# Designing a minibinder for an ArsR family regulator

The target is an ArsR family transcriptional regulator from Anaerolineae, possibly just one domain of it. The site spans helical surfaces and an adjoining loop, mixing small nonpolar residues with acidic ones.

Target sequence: MPSQPFPAMWVRAALVAQALAHPMRLALLEAIGDQGAYVMDLVQALARPQPHISRQLAVLREAGLVTTERRGTYIHYRLAEGVPELLAALGGVAEALPPQVGSGPEGPEAGPPRRW

Starting binder, 93 residues: DRLLRLASGIVLYQYKALARQVRFYIRIYRRRGNREAERILRRLLREVERALRELERAIRSGSMDEEALRYFARIYERLRRRYRRFRRRFRRQ

Folding the sequences together gives this model.
Amino acid sequence: MPSQPFPAMWVRAALVAQALAHPMRLALLEAIGDQGAYVMDLVQALARPQPHISRQLAVLREAGLVTTERRGTYIHYRLAEGVPELLAALGGVAEALPPQVGSGPEGPEAGPPRRW
Amino acid sequence: DRLLRLASGIVLYQYKALARQVRFYIRIYRRRGNREAERILRRLLREVERALRELERAIRSGSMDEEALRYFARIYERLRRRYRRFRRRFRRQ
Repeated sequence: MPSQPFPAMWVRAALVAQALAHPMRLALLEAIGDQGAYVMDLVQALARPQPHISRQLAVLREAGLVTTERRGTYIHYRLAEGVPELLAALGGVAEALPPQVGSGPEGPEAGPPRRW
Repeated sequence: DRLLRLASGIVLYQYKALARQVRFYIRIYRRRGNREAERILRRLLREVERALRELERAIRSGSMDEEALRYFARIYERLRRRYRRFRRRFRRQ
């Protein structure tokens, strides 16, 4: 039988990490939250074009991080099992790290703590 | 200690995330003209932000011990429960 160079779980984990490696996708996961969200609410609240939001949601869905349910003419997104805990751990690590200076994706020292 | 620092970061994230989620729905219900929902959420936001400011102060001053962490986590769970109750009540309104 052919052998894999890495355990299958690490191959799957790498795909998950790749899907998480974008601030917009992290913001979408948080906005969906443990209560779910309709796609139109995500579009309205993030103030981004719907095709862009849909592309980012597709990335998350393909990685298995979100699921969908059609409710009439509306599409409702929910986080997959374990994703709320994953997001909290990732956010917790990010909050505990020293601020990056000058070159991070969020820029230099942050201003007021509110951003949306 | 390393574990205390990580746990503090998780609680800090939780408060910030809840505040962002509440603001998310404030914008939605304001646009929908649902003044009752908006009022409830703004009241909740004030409490979340008050607790967040206290938490941030404790972290900056190095005052986060295990008891402080438990205190802030308990408040977070109460605020989160209120948010969940709101979401159930105003589902599709």

All structures and binding outcomes here are computer predictions, not measurements. Each design is compared with the baseline, the best design up to that point.

## R20S, F24D and R88Y

In the binder's first helix, Arg20 forms a salt bridge with the target's Glu30, and Phe24 covers its Ala31, Leu42 and Ala45. Arg88, in the third helix, grazes the target's Gln35. What do R20S, F24D and R88Y do to engagement?

It is probably far weaker, and no reliable pose emerges. Removing a salt bridge and placing an acid on a nonpolar patch could both contribute. The baseline stays.

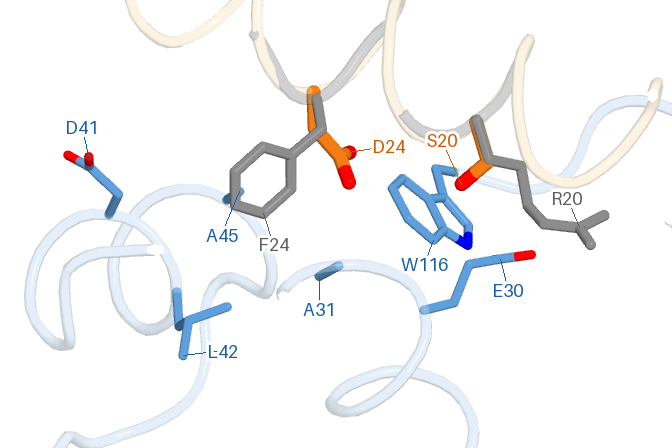
F24D and R20S, overlaid on the earlier pose near the target's Glu30, Ala31, Leu42 and Ala45, with old side chains gray, new ones orange and target residues blue. Throughout, dashed lines are the polar contacts of just the one model drawn; the text follows the consensus of the predictions, so the two can differ.

## Y13F and R32W

In the first helix, Tyr13 hydrogen-bonds to the target's Glu30 and rests on its Leu87, Ala88 and Gly91, while Arg32 pairs with the target's Asp41. Do Y13F and R32W leave the target more firmly bound?

No, less firmly, by prediction. Phe13 keeps the packing but lacks the bonding hydroxyl, and Trp32 only brushes the aspartate. Either lost polar link could explain the drop.

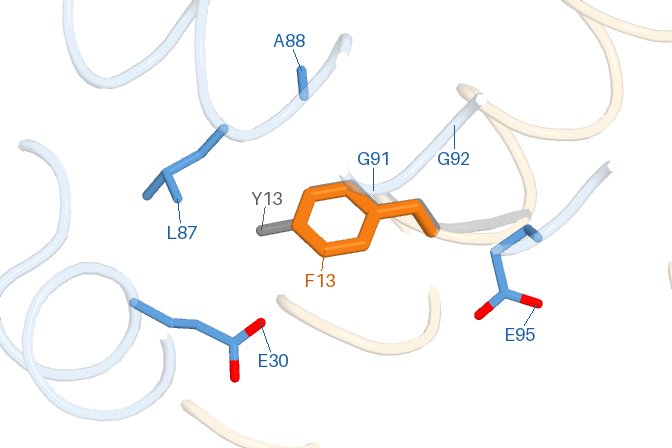
Y13F beside the target's Glu30, Leu87, Ala88 and Gly91.

## R27Y and I28L

Along the same helix, Arg27 hydrogen-bonds to the target's Ala45 backbone, and Ile28 meets its Asp41. Do R27Y and I28L help or hurt?

Neither, as modelled, so the baseline stands. Tyr27 lies against the target's Ala45, and Leu28 reaches its Asp41 and Gln44. New packing may offset the lost hydrogen bond.

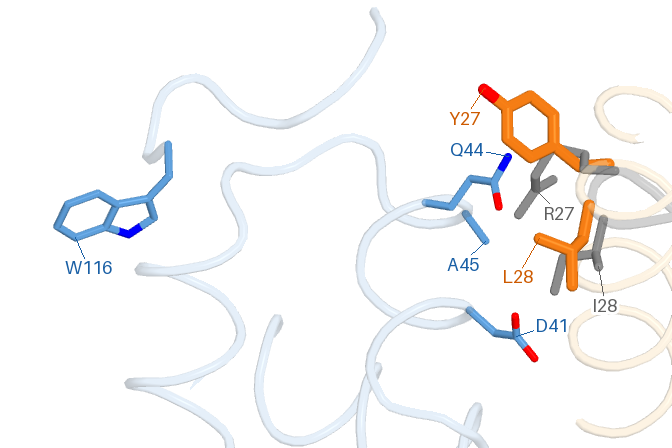
R27Y and I28L near the target's Asp41, Gln44 and Ala45.

## G9F

Gly9, in the first helix, scarcely reaches the target's Gly92 and Glu95. Does G9F make the binder less sticky?

No, it is predicted to be stickier, and this becomes the baseline. Phe9 covers the target's Gly92, Glu95 and Ala96, and the binder's Ile10 gains contact with the target's Ala89. The ring probably fills space left by two facing glycines, outweighing a lost salt bridge from the binder's Arg84 to the target's Asp34.

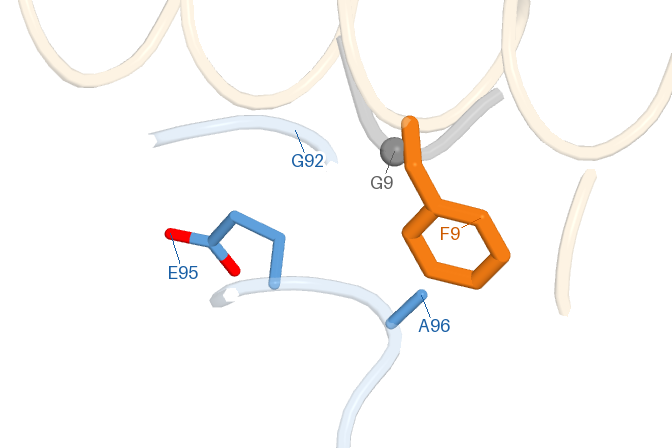
G9F opposite the target's Gly92, Glu95 and Ala96.

## F24I and R31N

The binder's Phe24 now touches the target's Ala31, Asp41, Leu42 and Ala45, and its first-helix Arg31 leans on the target's Gln44. How should F24I and R31N affect engagement?

It is probably stronger, and both mutations are kept. Ile24 retains the alanine contacts, while Asn31 hardly meets the glutamine. The binder's Ile28 gains the target's Gln44, and its Tyr83 gains the target's Gln35. Smaller side chains may let the binder settle closer, though neither mutation can be credited alone.

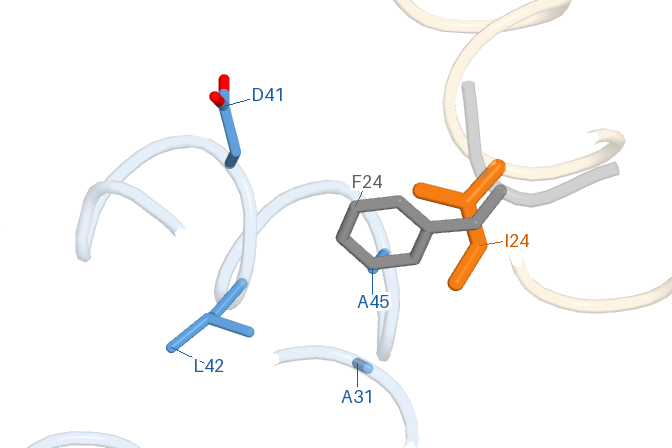
F24I with the target's Ala31, Asp41, Leu42 and Ala45.

## L6F

Leu6, early in the first helix, sits against the target's Val93. Is the target held more firmly with L6F?

No, about as firmly in the prediction, so leucine stays. Phe6 additionally reaches the target's Ala89 and Gly92, but leucine may already supply the nonpolar cover that matters.

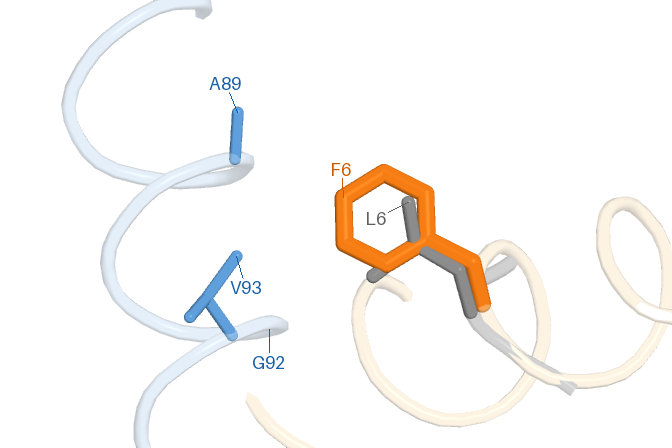
L6F near the target's Ala89, Gly92 and Val93.

## Y83F and R91P

Third-helix Tyr83 touches the target's Gln35, and Arg91, in the binder's tail, lies near the target's like-charged Arg71. Are Y83F and R91P a help or a hindrance?

They are predicted to hurt. Neither new residue keeps a steady target contact. Proline should relieve the repulsion, so the lost tyrosine contact is a plausible cause, though it is not isolated.

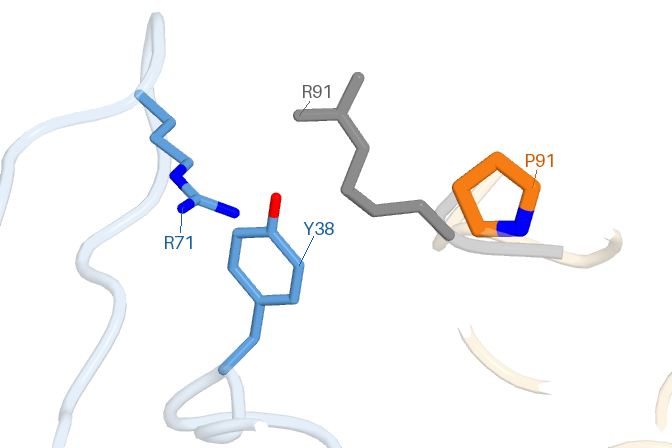
R91P near the target's Tyr38 and Arg71.

## L6F and Q21R

The binder's Leu6 contacts the target's Val93, and first-helix Gln21 hydrogen-bonds to the target's Glu30 backbone. With L6F and Q21R, is the binder less sticky?

No, it should be about equally sticky, and the baseline holds. Arg21 preserves the bond and packs against the target's Glu30 and Ala31, while Phe6 adds the target's Gly92. These extra contacts apparently contribute little.

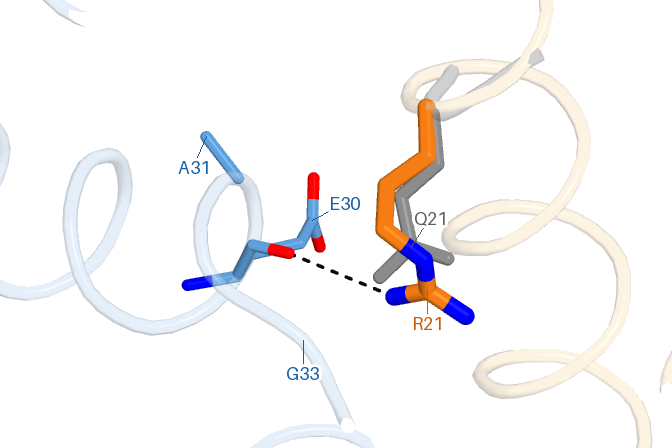
Q21R beside the target's Glu30, Ala31 and Gly33.

## I24L and R87Q

The binder's Ile24 covers the target's Ala31 and Ala45. Third-helix Arg87 lies along the target's Gln35 and hydrogen-bonds to its Gly36 backbone. What follows from I24L and R87Q?

Engagement probably weakens. Leu24 touches the same alanines, but Gln87 loses the backbone bond, and the binder's Tyr83 leaves the target's Gln35. These losses may outweigh new contacts from the binder's Arg84 and Arg91.

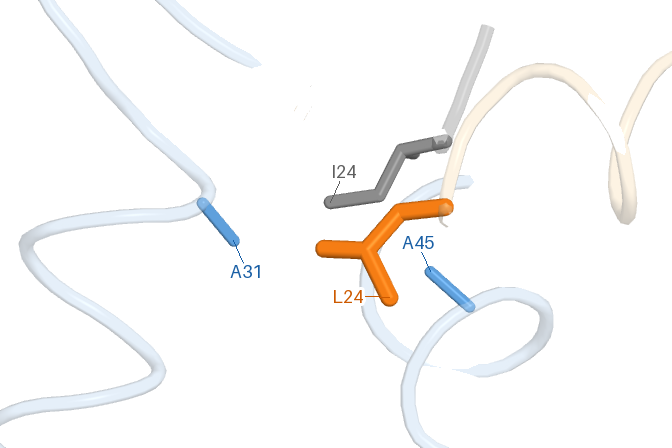
I24L against the target's Ala31 and Ala45.

## Q21R, Y25W and R80K

The binder's Gln21 bonds to the target's Glu30 backbone, first-helix Tyr25 touches the target's Asp41, and third-helix Arg80 pairs with its Asp34. Do Q21R, Y25W and R80K give a firmer hold?

No, the computed hold is looser. Trp25 still meets the aspartate, but Arg21 lacks the backbone bond here and Lys80 makes no salt bridge. Those losses may be responsible, even though the binder's Arg84 picks up the target's Asp34.

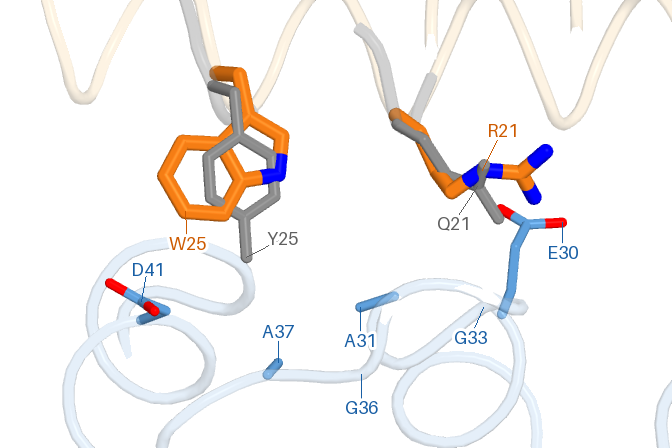
Q21R and Y25W near the target's Glu30, Ala31 and Asp41.

## R20V

The binder's Arg20 both packs against the target's Glu30 and forms a salt bridge with it. Does R20V help or hurt?

It hurts predicted binding badly. Val20 touches the target's Trp116 instead, and the binder's Ile10, Tyr13 and Ala17 each lose packing. Short, uncharged valine cannot pair with glutamate, and this lone mutation suggests that the arginine anchors the helix.

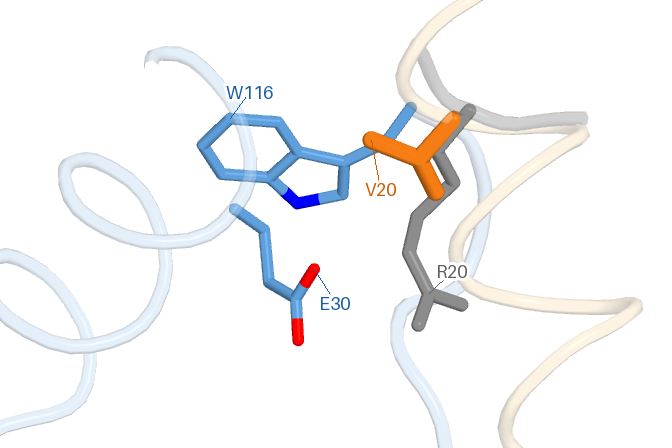
R20V with the target's Glu30 and Trp116.

## S61R

Ser61, in the binder's second helix, has no lasting target contact. Does S61R reduce stickiness?

No, the modelled stickiness is about equal, and serine stays. Arg61 makes no steady contact either, so its charge probably sits too far away to matter.

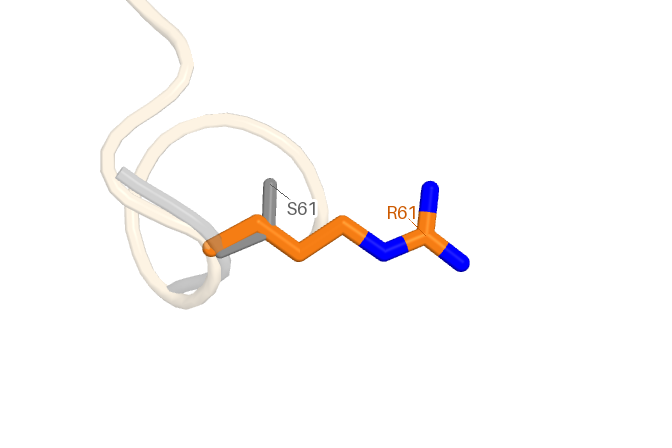
S61R, with no target residue close enough to draw.

## I28V, R87K and R92Q

The binder's Ile28 meets the target's Asp41 and Gln44, its Arg87 engages the target's Gln35 and Gly36, and its tail residue Arg92 rests on the target's Tyr74. How does engagement respond to I28V, R87K and R92Q?

It is probably weaker. Lys87 preserves the arginine's contacts, but Val28 only skims its partners and Gln92 has no steady one. Thinner packing at position 28 is one possible cause.

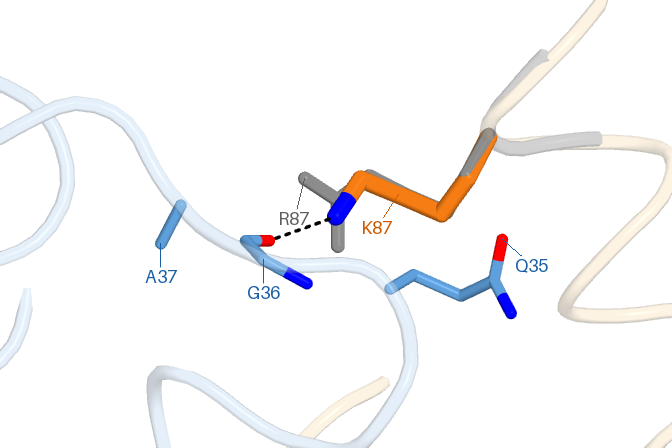
R87K beside the target's Gln35, Gly36 and Ala37.

## Q21R and E47D

The binder's Gln21 bonds to the target's Glu30 backbone, while second-helix Glu47 has no steady partner. Do Q21R and E47D tighten the hold?

No, it is expected to be about as firm, leaving the baseline unchanged. Arg21 keeps the bond and touches the target's Glu30, Ala31 and Gly33, while Asp47 stays off the interface. Arginine seems merely an adequate substitute for glutamine.

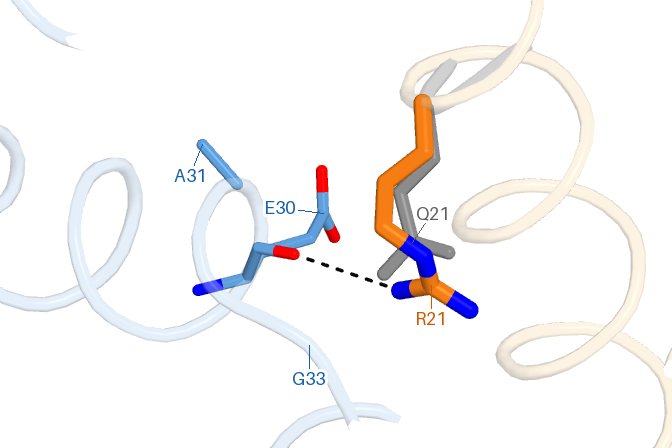
Q21R alongside the target's Glu30, Ala31 and Gly33.

## F9Y and R92Y

The binder's Phe9 covers the target's Gly92, Glu95 and Ala96, and its Arg92 touches the target's Tyr74. Are F9Y and R92Y helpful or harmful?

Neither, by prediction, and they are not kept. Tyr9 covers the same patch, while Tyr92 just grazes the target's Tyr38. Either aromatic ring appears to suit position 9.

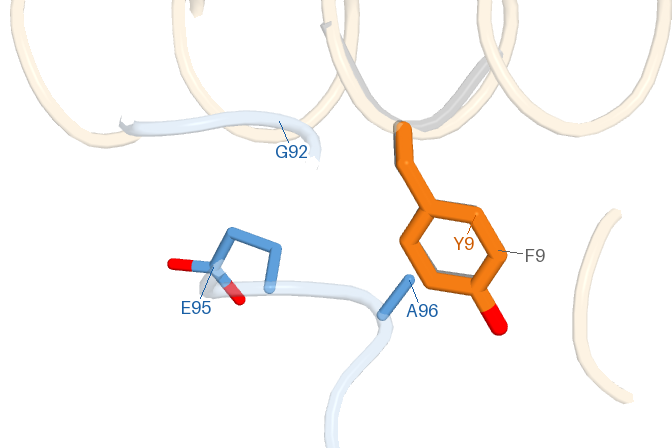
F9Y over the target's Gly92, Glu95 and Ala96.

## F9N, Y25W and R92G

The binder's Phe9 lies on the target's Gly92, Glu95 and Ala96, its Tyr25 on the target's Asp41, and its Arg92 on the target's Tyr74. Is the binder less sticky with F9N, Y25W and R92G?

Yes, it is predicted to be much less sticky. Asn9 and Trp25 keep the same neighbors, while Gly92 has no steady contact. Small, polar asparagine probably buries the patch poorly, although the other mutations may contribute.

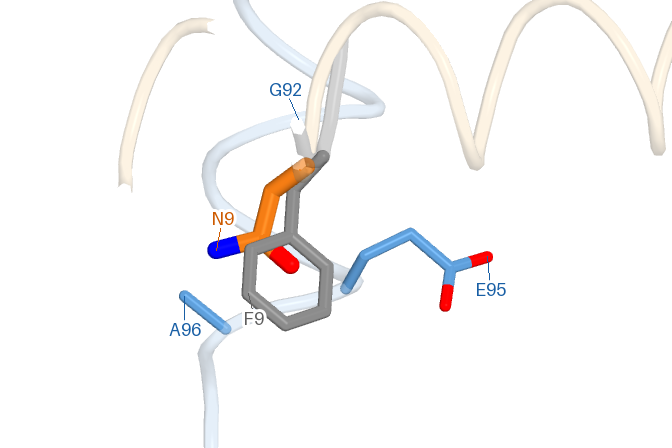
F9N facing the target's Gly92, Glu95 and Ala96.

## K16S and R87Y

First-helix Lys16 packs against the target's Glu95 and forms a salt bridge with it, while the binder's Arg87 engages the target's Gln35 and Gly36. What do K16S and R87Y mean for engagement?

It probably weakens. Tyr87 keeps both contacts and adds a hydrogen bond to the target's His76, but Ser16 barely reaches the glutamate. The missing salt bridge is the likelier cause.

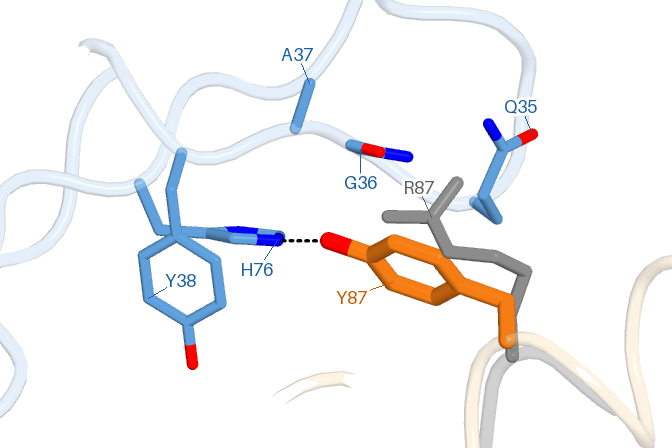
R87Y near the target's Gln35, Gly36 and His76.

## R20K, Y25L and R80E

The binder's Arg20 and Arg80 pair with the target's Glu30 and Asp34 respectively, and its Tyr25 touches the target's Asp41. Do R20K, Y25L and R80E secure the target more firmly?

No, the predicted hold is far weaker, with no dependable pose. Glutamate at position 80 could repel the target's Asp34, and lysine may replace Arg20 poorly, but the effects cannot be separated.

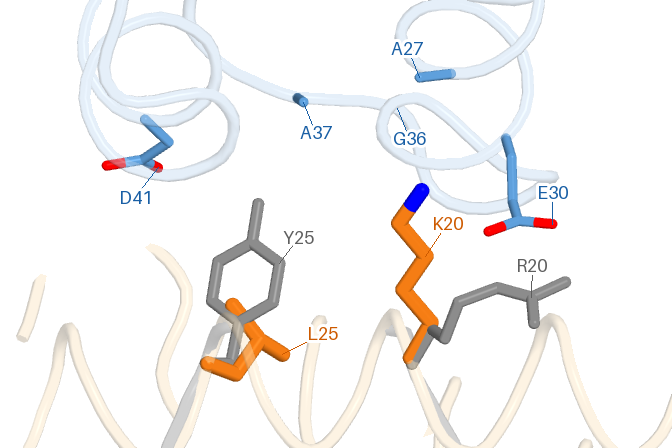
R20K and Y25L, overlaid on the earlier pose near the target's Glu30 and Asp41.

## L3R, R91P and R92G

First-helix Leu3 has no steady target contact. In the binder's tail, Arg91 sits near the target's Arg71, and Arg92 touches its Tyr74. Do L3R, R91P and R92G help or hurt?

They help predicted binding, and all are carried forward. Arg3 stays off the interface, Pro91 and Gly92 brush the target's Tyr38, and the backbone of the binder's Gln93 now hydrogen-bonds to the target's Asp41. Less repulsion and a reshaped tail may explain the gain. Both tail mutations appeared separately in poorer designs, so their value may depend on context.

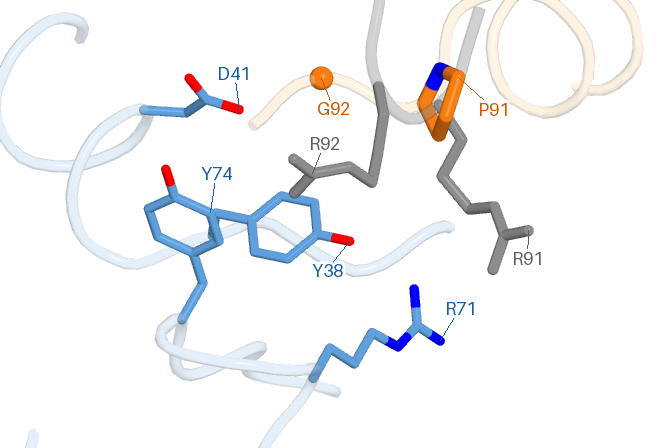
R91P and R92G near the target's Tyr38, Asp41, Arg71 and Tyr74.

## The resulting binder

The best design carries L3R, G9F, F24I, R31N, R91P and R92G. It is predicted to bind far better than the starting design, with a confidently modelled interface.

Its sequence: DRRLRLASFIVLYQYKALARQVRIYIRIYRNRGNREAERILRRLLREVERALRELERAIRSGSMDEEALRYFARIYERLRRRYRRFRRRFPGQ

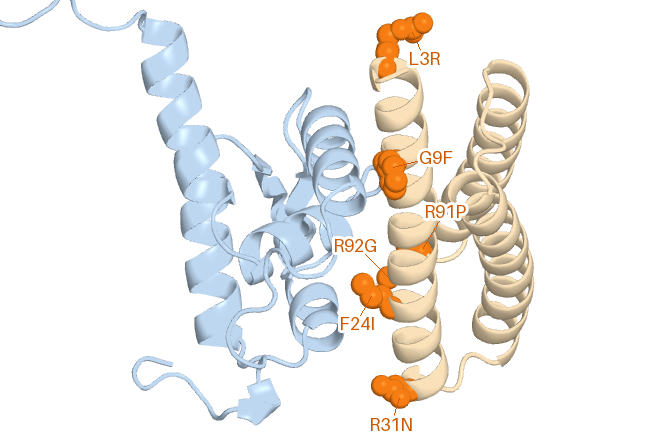
The whole final complex, with the target pale blue, the binder pale orange and side chains changed from the start as orange spheres.

## What does this target want from a binder?

The predictions favor a first helix that combines charge pairing with nonpolar cover. The clearest single-mutation evidence supports Arg20 against the target's Glu30, and an aromatic ring at position 9 over the target's Gly92, Glu95 and Ala96. Isoleucine suits binder positions 24 and 28, facing the target's Ala31, Ala45, Asp41 and Gln44.

Combined mutations suggest keeping the binder's Tyr13, Lys16, Arg32 and Arg80, which engage the target's Glu30, Glu95, Asp41 and Asp34 respectively. They also support Tyr83 beside the target's Gln35, a side chain at position 87 that can hydrogen-bond to the target's Gly36 backbone, and a tail with less positive charge near the target's Arg71.

The predictions argue against removing Arg20 and, less directly, against a small polar residue at position 9 or acids at positions 24 and 80. Larger side chains at positions 6 and 21 add contacts without a predicted benefit.